# Mutating a minibinder against Clostridium SecB

The starting design was a 66-residue minibinder modelled on the protein-export chaperone SecB from Clostridium.

Target sequence: MSSTSIDKKIYSNLIDGLKIQNIYLNDLKLTNVNREIKGNSLSVKLDCKLDKIRNIKEKDGILEVFPNFSIQAFSDEDVLQVAFNIDIQFYIRYNIKNLADFEKIYIDTFINQNIPLNIWPYLREIISSLSTRIGFPALVIDPFTIKR

Starting binder: MKVPKFLKEEALKEAGDDEIYREAAEEAIEELEELVRAGKKMRQMQLPKSNGNFVIFIDYPLIPEQ

Here is the predicted structure of the unmutated complex.
């Protein structure tokens, strides 16, 4: 039973019955902006946490998720200095037809692959706009890639 | 042009003691270093974590390269 393979037809049925009801910004913090930061570049760590706060209401076909993104920009010239921090939490509400009929492995596959894919444009826009609004060059992240 | 020391250290820290994740981090760092040596524009690497989580490390220029 430890197969990494899922039935692609069954997964396609899950996707076919999928609707995104809502994508909202749920919490946003921008802190530690350092106007004195030095150097030609910063090191950025973008941490994505998809396993936090999952709410599944199978009878109603509702899946609610709160993906969290933590952005830390650092200068590492002499002393590690924070340039800024951005913490973003989104709220996504999905409606999935016949949600109760799908085995857990299909729901987990959906969460791991579709949530980043669905939220990436919103994440990319917010990071780019906030970085420029606080006086830094636009911080542009690459398109999301599903690779193992 | 070089991959920042901090970025490499954080990537290995996120991998922890898990040999599979450490090997993935080392491969990603080596691939990024090759891109940087070749003058390519891509300066980001994505590393998997447990439970579908992941981390992205970015070399973020503050001065336009003109």
């Amino acid at each position: 039973m430890s197969s990494t393979s899922i039935d692609k037809k069954i997964y396609s049925n899950l996707i076919d019955g999928l609707k995104i009801q809502n994508i909202y910004l749920n919490d946003l913090k921008l802190t530690n902006v350092n106007r004195e930061i030095k150097g030609n570049s910063l090191s950025v760590k973008l941490d994505c946490k998809l396993d936090k706060i999952r709410n599944i209401k199978e009878k109603d076909g509702i899946l609610e998720v709160f993906p969290n993104f933590s952005i830390q920009a650092f200068s590492d010239e002499d002393v590690l200095q924070v340039a800024f921090n951005i913490d973003i939490q989104f709220y996504i509400r999905y409606n999935i037809k016949n949600l109760a009929d799908f085995e857990k492995i299909y729901i987990d596959t959906f969460i791991n692959q579709n949530i980043p894919l669905n939220i990436w444009p919103y994440l990319r826009e917010i990071i780019s706009s906030l970085s420029t609004r606080i006086g830094f060059p636009a911080l542009v992240i690459d398109p999301f890639t599903i690779k193992r | 042009m070089k991959v920042p020391k901090f970025l490499k250290e954080e990537a290995l820290k996120e991998a922890g003691d898990d040999e599979i994740y450490r090997e993935a981090a080392e491969e990603a760092i080596e691939e990024l270093e090759e891109l940087v040596r070749a003058g390519k524009k891509m300066r980001q690497m994505q590393l998997p974590k447990s439970n579908g989580n992941f981390v992205i490390f970015i070399d973020y220029p503050l001065i336009p390269e003109q």

All structures and binding outcomes here were computed, and none was measured. Target residues are marked "SecB" or "target"; all others belong to the binder.

The binder's second strand paired with a target strand, with F54, I56, I58 and Y60 making backbone hydrogen bonds to SecB C48, L46, V44 and L42, respectively. In the first helix, F6 lay against SecB F74, while E10 and E14 formed salt bridges with SecB K45. Q44, in the first strand, reached SecB D142. Each mutant was built on the baseline, the best design up to that point.

## The paired strand and its flanks

Mutant 1 introduced F6E + N51D + D59H + Y60Q, and the predicted outcome was a steep decline in binding. No reliable bound arrangement emerged. F6 had rested on SecB F74 and L80, and Y60 on SecB L42, V44 and F84. Making both polar plausibly removed hydrophobic packing, though no mutation was isolated.

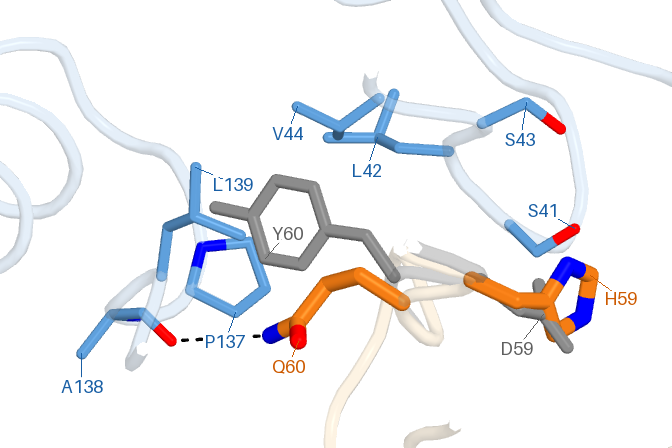
Y60Q and D59H near SecB S41, L42, V44 and P137, with old side chains gray, new ones orange and target residues blue. These views use one predicted model apiece and draw its polar contacts as dashes; only those that persist from model to model count as bonds in the text.

Carrying P4M + Q46I + N51D + F57Y, mutant 2 was predicted to bind better than the baseline. The contacts did not explain why. M4 and I46 had no lasting partner, Y57 lay against SecB K45 as phenylalanine had, and loop residue 51 traded a hydrogen bond with SecB D51 for a nearby like charge. All four mutations entered the baseline.

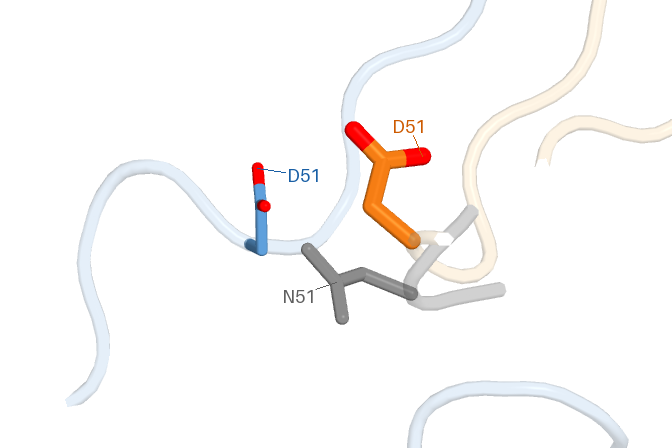
The binder's N51D beside SecB D51.

Against the target, mutant 3, Y60D, performed far worse than the baseline in the model. It could not be placed with confidence. The tyrosine had sat among SecB L42, V44, F84, P137 and L139 and hydrogen-bonded to the target P137 backbone. Aspartate is probably too short to fill this hydrophobic pocket, and its charge would be costly to bury.

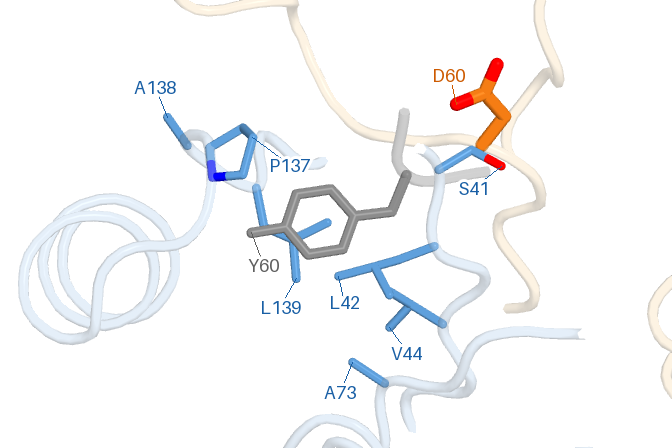
Y60D among SecB L42, V44, P137 and L139.

All told, mutant 4, F6K + N53G + Y57F + L62R, was expected to bind much more weakly. K6 and F57 kept their predecessors' partners, but G53 lost the hydrogen bonds to SecB L50 and D51. In the loop after the strand, R62 gained hydrogen bonds to the backbone of SecB I37 and G39 while giving up packing against SecB S41 and P137.

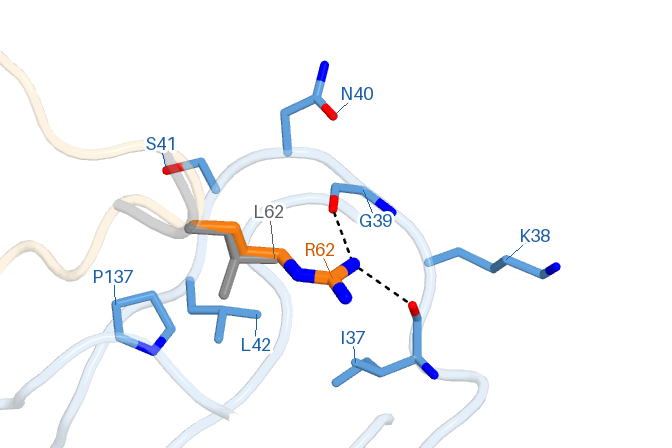
L62R near SecB I37, G39, N40 and P137.

After F6E + L47F + I56V + Y57F, the computed affinity of mutant 5 was far lower. Its placement was too uncertain to show new contacts. Glutamate may have been a poor replacement for the ring lying against SecB F74 and V79, but the three strand mutations could also have contributed.

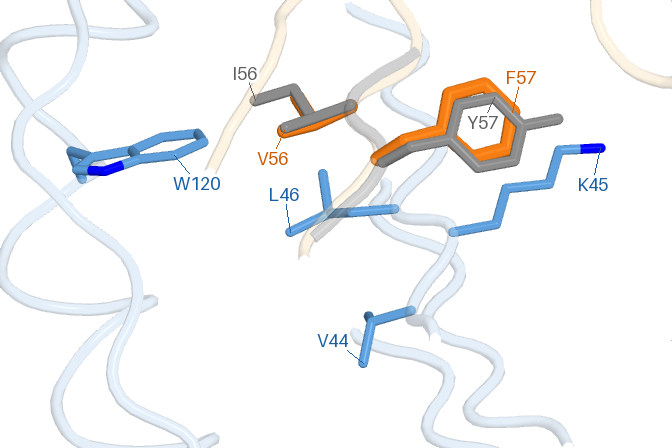
I56V and Y57F near SecB K45, L46 and W120.

Mutant 6 made the single change N53G, and the modelled result was a large drop in binding. Early in the second strand, N53 had leaned on SecB K49 and hydrogen-bonded to target D51 and the target L50 backbone. Glycine only grazed SecB C48 and L50. Losing these polar links, along with glycine's flexibility, probably loosened the strand and could account for much of mutant 4's decline.

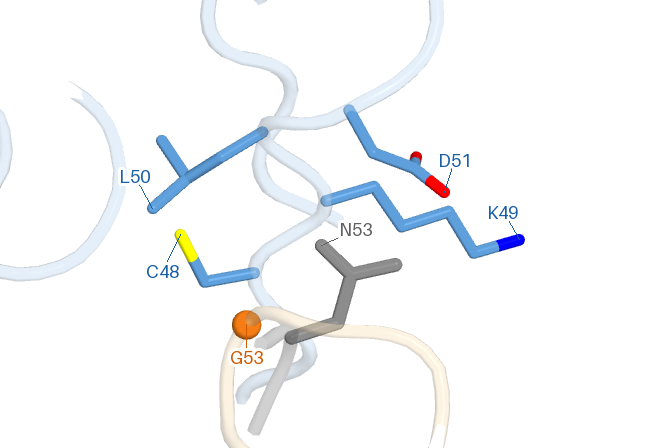
N53G beside SecB C48, K49, L50 and D51.

## The charged patches and neighbouring strand positions

With E10L + R43L + G52D + V55I, mutant 7 was predicted to bind far worse than the baseline. No dependable complex was obtained. The leucines removed the charges behind two salt bridges, E10 to SecB K45 and R43 to SecB D142. D52 also added a side chain near SecB L50 and N112, so crowding was another possible cause.

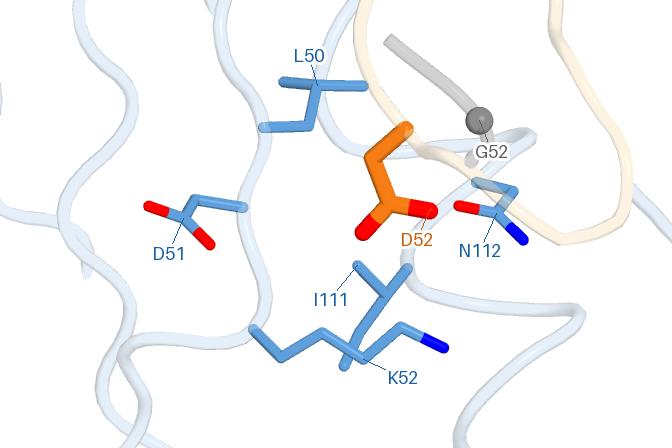
G52D near SecB L50, D51 and N112.

Mutant 8, F6I + D51S + N53S + L62K, fared much worse than the baseline in the prediction. Its position on the target was unresolved. Removing the like charge beside SecB D51 evidently did not offset the other changes, which shortened the hydrogen-bonding N53, removed the F6 ring and put a charge where L62 had met SecB L42 and P137.

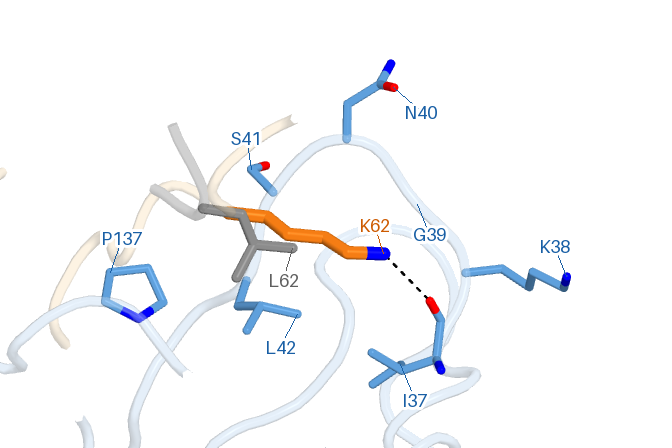
L62K near SecB N40, S41, L42 and P137.

Overall, mutant 9, Q44N + V55K + I63H, bound far more weakly in the model. It too lacked a trustworthy placement. V55 had rested on SecB K45, where a lysine might be repelled, and the shorter N44 might not reach the SecB D142 backbone. I63 had only brushed SecB N40.

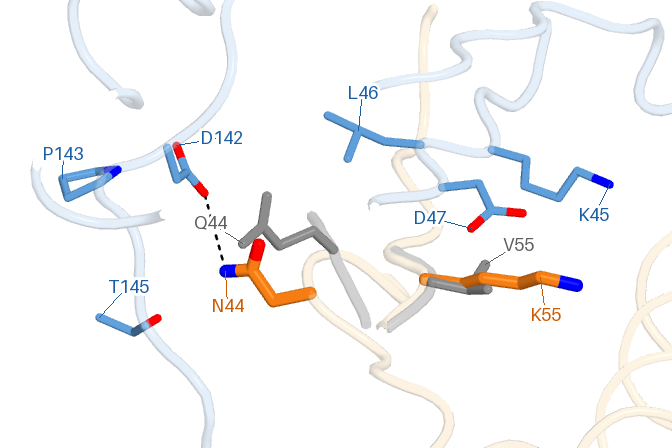
V55K and Q44N with SecB K45, D47 and D142.

Following E27Q + R43M + Q44K, the predicted affinity of mutant 10 was lower. The salt bridge to SecB D142 moved from loop position 43 to K44, while glutamine's hydrogen bond to that residue's backbone disappeared. One residue now engaged the aspartate in place of two, a possible reason for the loss. Position 27 had no stable contact either way.

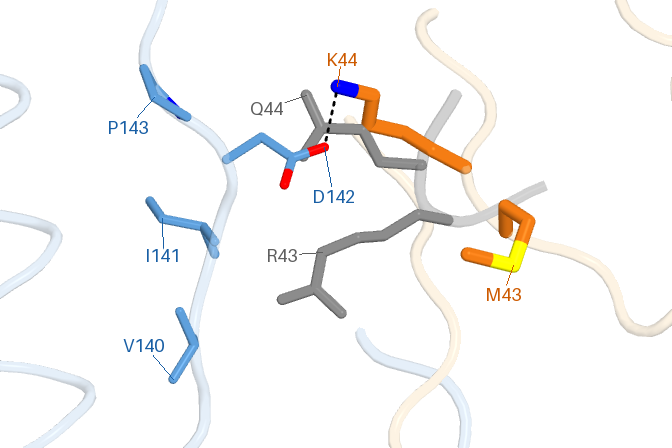
Q44K and R43M near SecB I141, D142 and P143.

Mutant 11 brought in V36E + I56V + D59H, and the computed outcome was a large improvement in binding. E36, in the second helix, had no lasting target contact, and H59 only skimmed the surface. V56 kept its backbone bond and packing with SecB L46 but no longer reached SecB W120.

Elsewhere, I46 settled against SecB F144 and T145, and Q44 gained a hydrogen bond to the SecB P143 backbone. A better-seated first strand may explain the gain, although no single mutation could be credited. All three were carried forward.

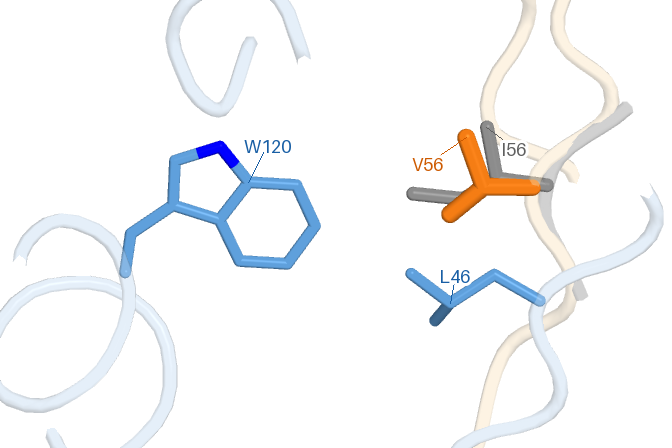
I56V beside SecB L46 and W120.

## The two strands and the hydrophobic surface

Bearing K2R + E14M + I46M, mutant 12 was expected to bind worse than the new baseline. M14 lost the salt bridge to SecB K45, and M46 held SecB F144 but not T145. R2 made only glancing contacts. New backbone bonds from the binder's N-terminus to SecB D76 and V79 apparently did not compensate.

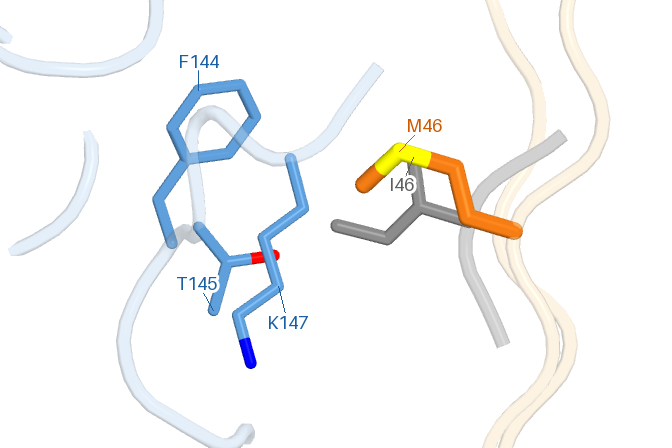
I46M near SecB F144, T145 and K147.

Against SecB, mutant 13, M42W + I46K + N53G + Y60L, did worse than the baseline in the model. L60 stayed in the pocket but lost SecB F84 and the hydrogen bond to SecB P137, while G53 again shed asparagine's contacts. K46 bonded to the SecB T145 backbone, and W42 added little. The decline was milder than for N53G alone, though on a different baseline.

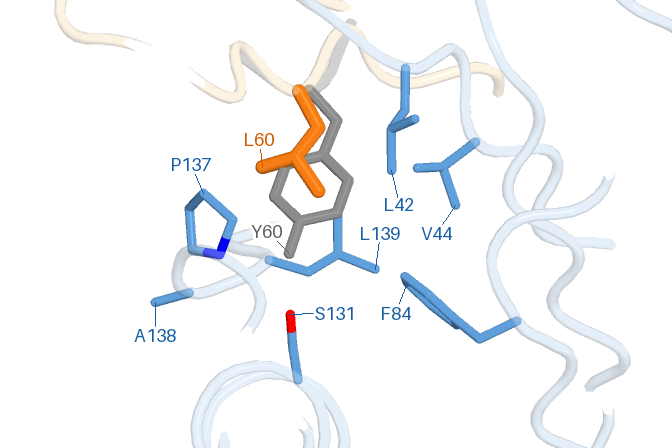
Y60L among SecB L42, V44, F84 and P137.

On balance, mutant 14, V56G, was predicted to bind more weakly. The backbone bond to SecB L46 survived, but side-chain packing there vanished, even as I46 gained contacts with SecB W120 and K147. A β-branched residue probably helps both by covering the target leucine and by favoring strand geometry.

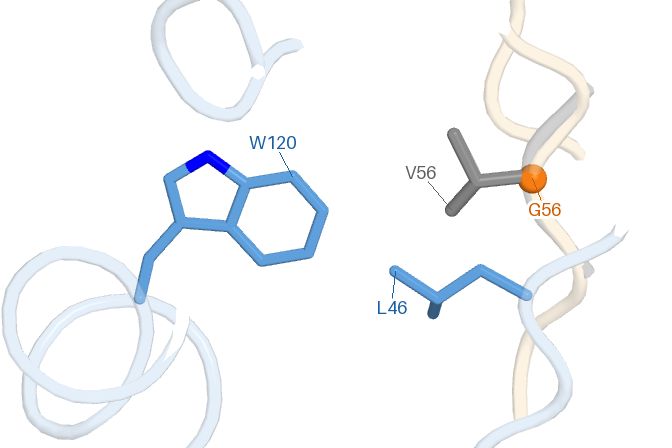
V56G beside SecB L46 and W120.

After Q44H + Y60W + P61M, the modelled affinity of mutant 15 was much lower. Tryptophan reached further, to SecB S131 and F136, yet lacked tyrosine's hydrogen bond to SecB P137. H44 lost the bonds to the SecB D142 and P143 backbone, and M61 remained peripheral. Extra packing seemingly could not replace these polar links.

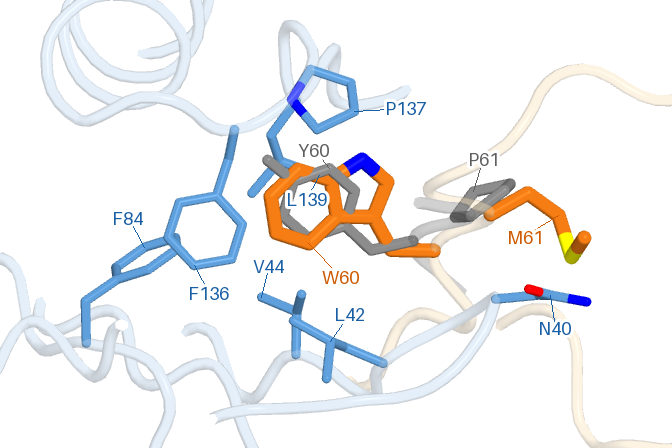
Y60W and P61M near SecB N40, F84, F136 and P137.

Mutant 16 introduced I46Q + D51Q + F54M, and predicted binding fell sharply. M54 kept SecB C48, P116, W120 and F144 but lost SecB L50. Q46 still met SecB F144 and bonded to the target T145 backbone, while Q51 stayed marginal. Flexible methionine may fit this aromatic patch less well than a flat ring, though it was not tested alone.

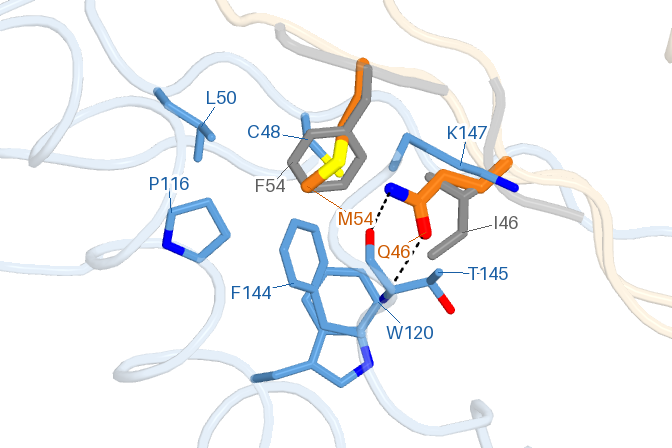
F54M and I46Q with SecB L50, W120, F144 and T145.

## The first helix and the interface edges

Carrying E10Q + Q44R + P61V, mutant 17 was computed to bind worse than the baseline. R44 formed a salt bridge with SecB D142 in place of glutamine's bonds to the target backbone. I46 also slipped off SecB F144, and F54 off SecB P116, while Q10 and V61 touched the target only lightly. As in mutant 10, a charge pair seemed a poor substitute for those hydrogen bonds.

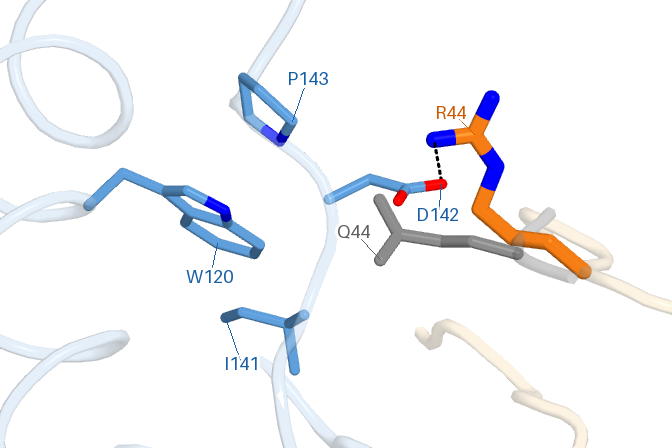
Q44R near SecB I141, D142 and P143.

Mutant 18, F6Q + I46M + Y57F + H59R, performed far below the baseline in the prediction. The contacts changed too little to explain so large a drop. Q6 still lay against SecB V79, M46 against SecB F144 and F57 against SecB K45, and R59 remained peripheral. Q44 lost its bond to SecB P143, and E14 approached the like-charged SecB D47.

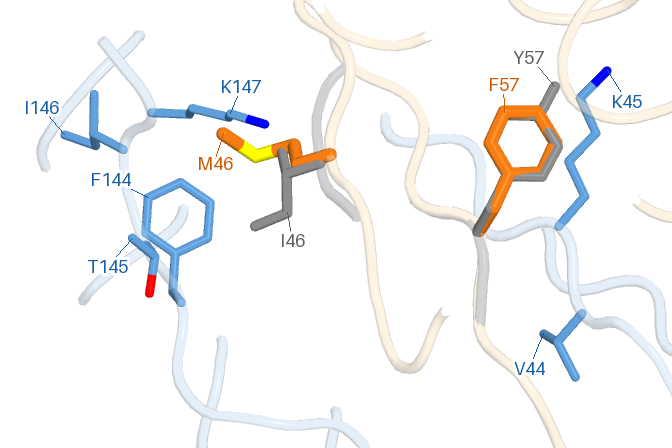
I46M and Y57F with SecB K45, F144 and I146.

All told, mutant 19, K8L, was predicted to bind more strongly. Neither side chain made lasting contact with the target, and I63 lost a backbone bond to SecB N40, so the interface offered no explanation. Leucine may have stabilized the first helix or its packing within the binder. The mutation was kept.

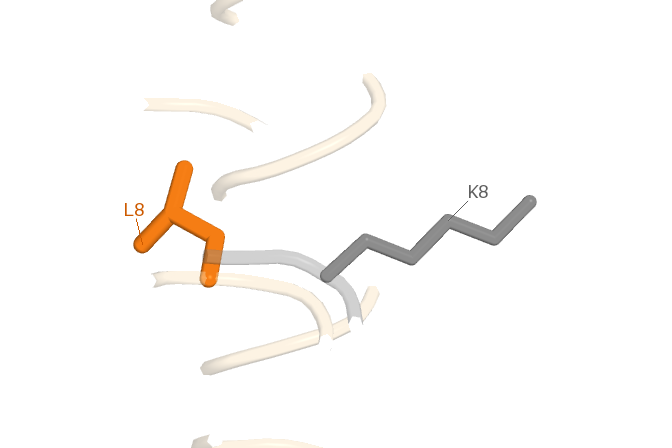
K8L in the binder, with no target residue close enough to be drawn.

## The whole interface

Mutant 19 was the best design overall, carrying P4M + K8L + V36E + Q46I + N51D + I56V + F57Y + D59H. It was predicted to bind far better than the start, with a confidently modelled interface.

Final binder: MKVMKFLLEEALKEAGDDEIYREAAEEAIEELEELERAGKKMRQMILPKSDGNFVVYIHYPLIPEQ

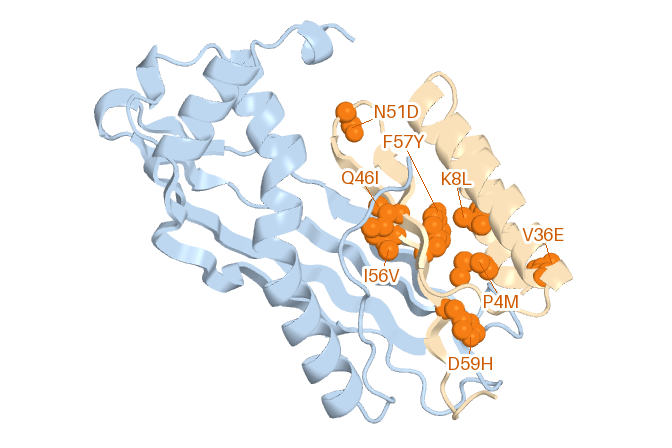
The final complex, with SecB pale blue, the binder pale orange and side chains that differ from the start as orange spheres.

The predictions favored a binder strand paired with SecB L42 to C48 and presenting hydrophobic side chains at positions 54, 56, 58 and 60. Single mutations gave the firmest evidence: tyrosine over aspartate in the pocket at 60, hydrogen-bonding asparagine over glycine at 53, and β-branched valine over glycine at 56. Away from the interface, leucine was preferred to lysine at 8.

Combined mutations suggested, less certainly, keeping an aromatic ring at 54, isoleucine at 46 against SecB F144, and leucine at 62 against SecB L42 and P137. They also supported glutamine at 44 for bonding to the target backbone, an acid at 14 facing SecB K45, and arginine at 43 facing SecB D142. The changes to avoid, by these predictions, were glycine at 53 or 56, a charge in the tyrosine pocket, and probably any replacement of F6 or any trade of the Q44 and Y60 hydrogen bonds for bulk or charge.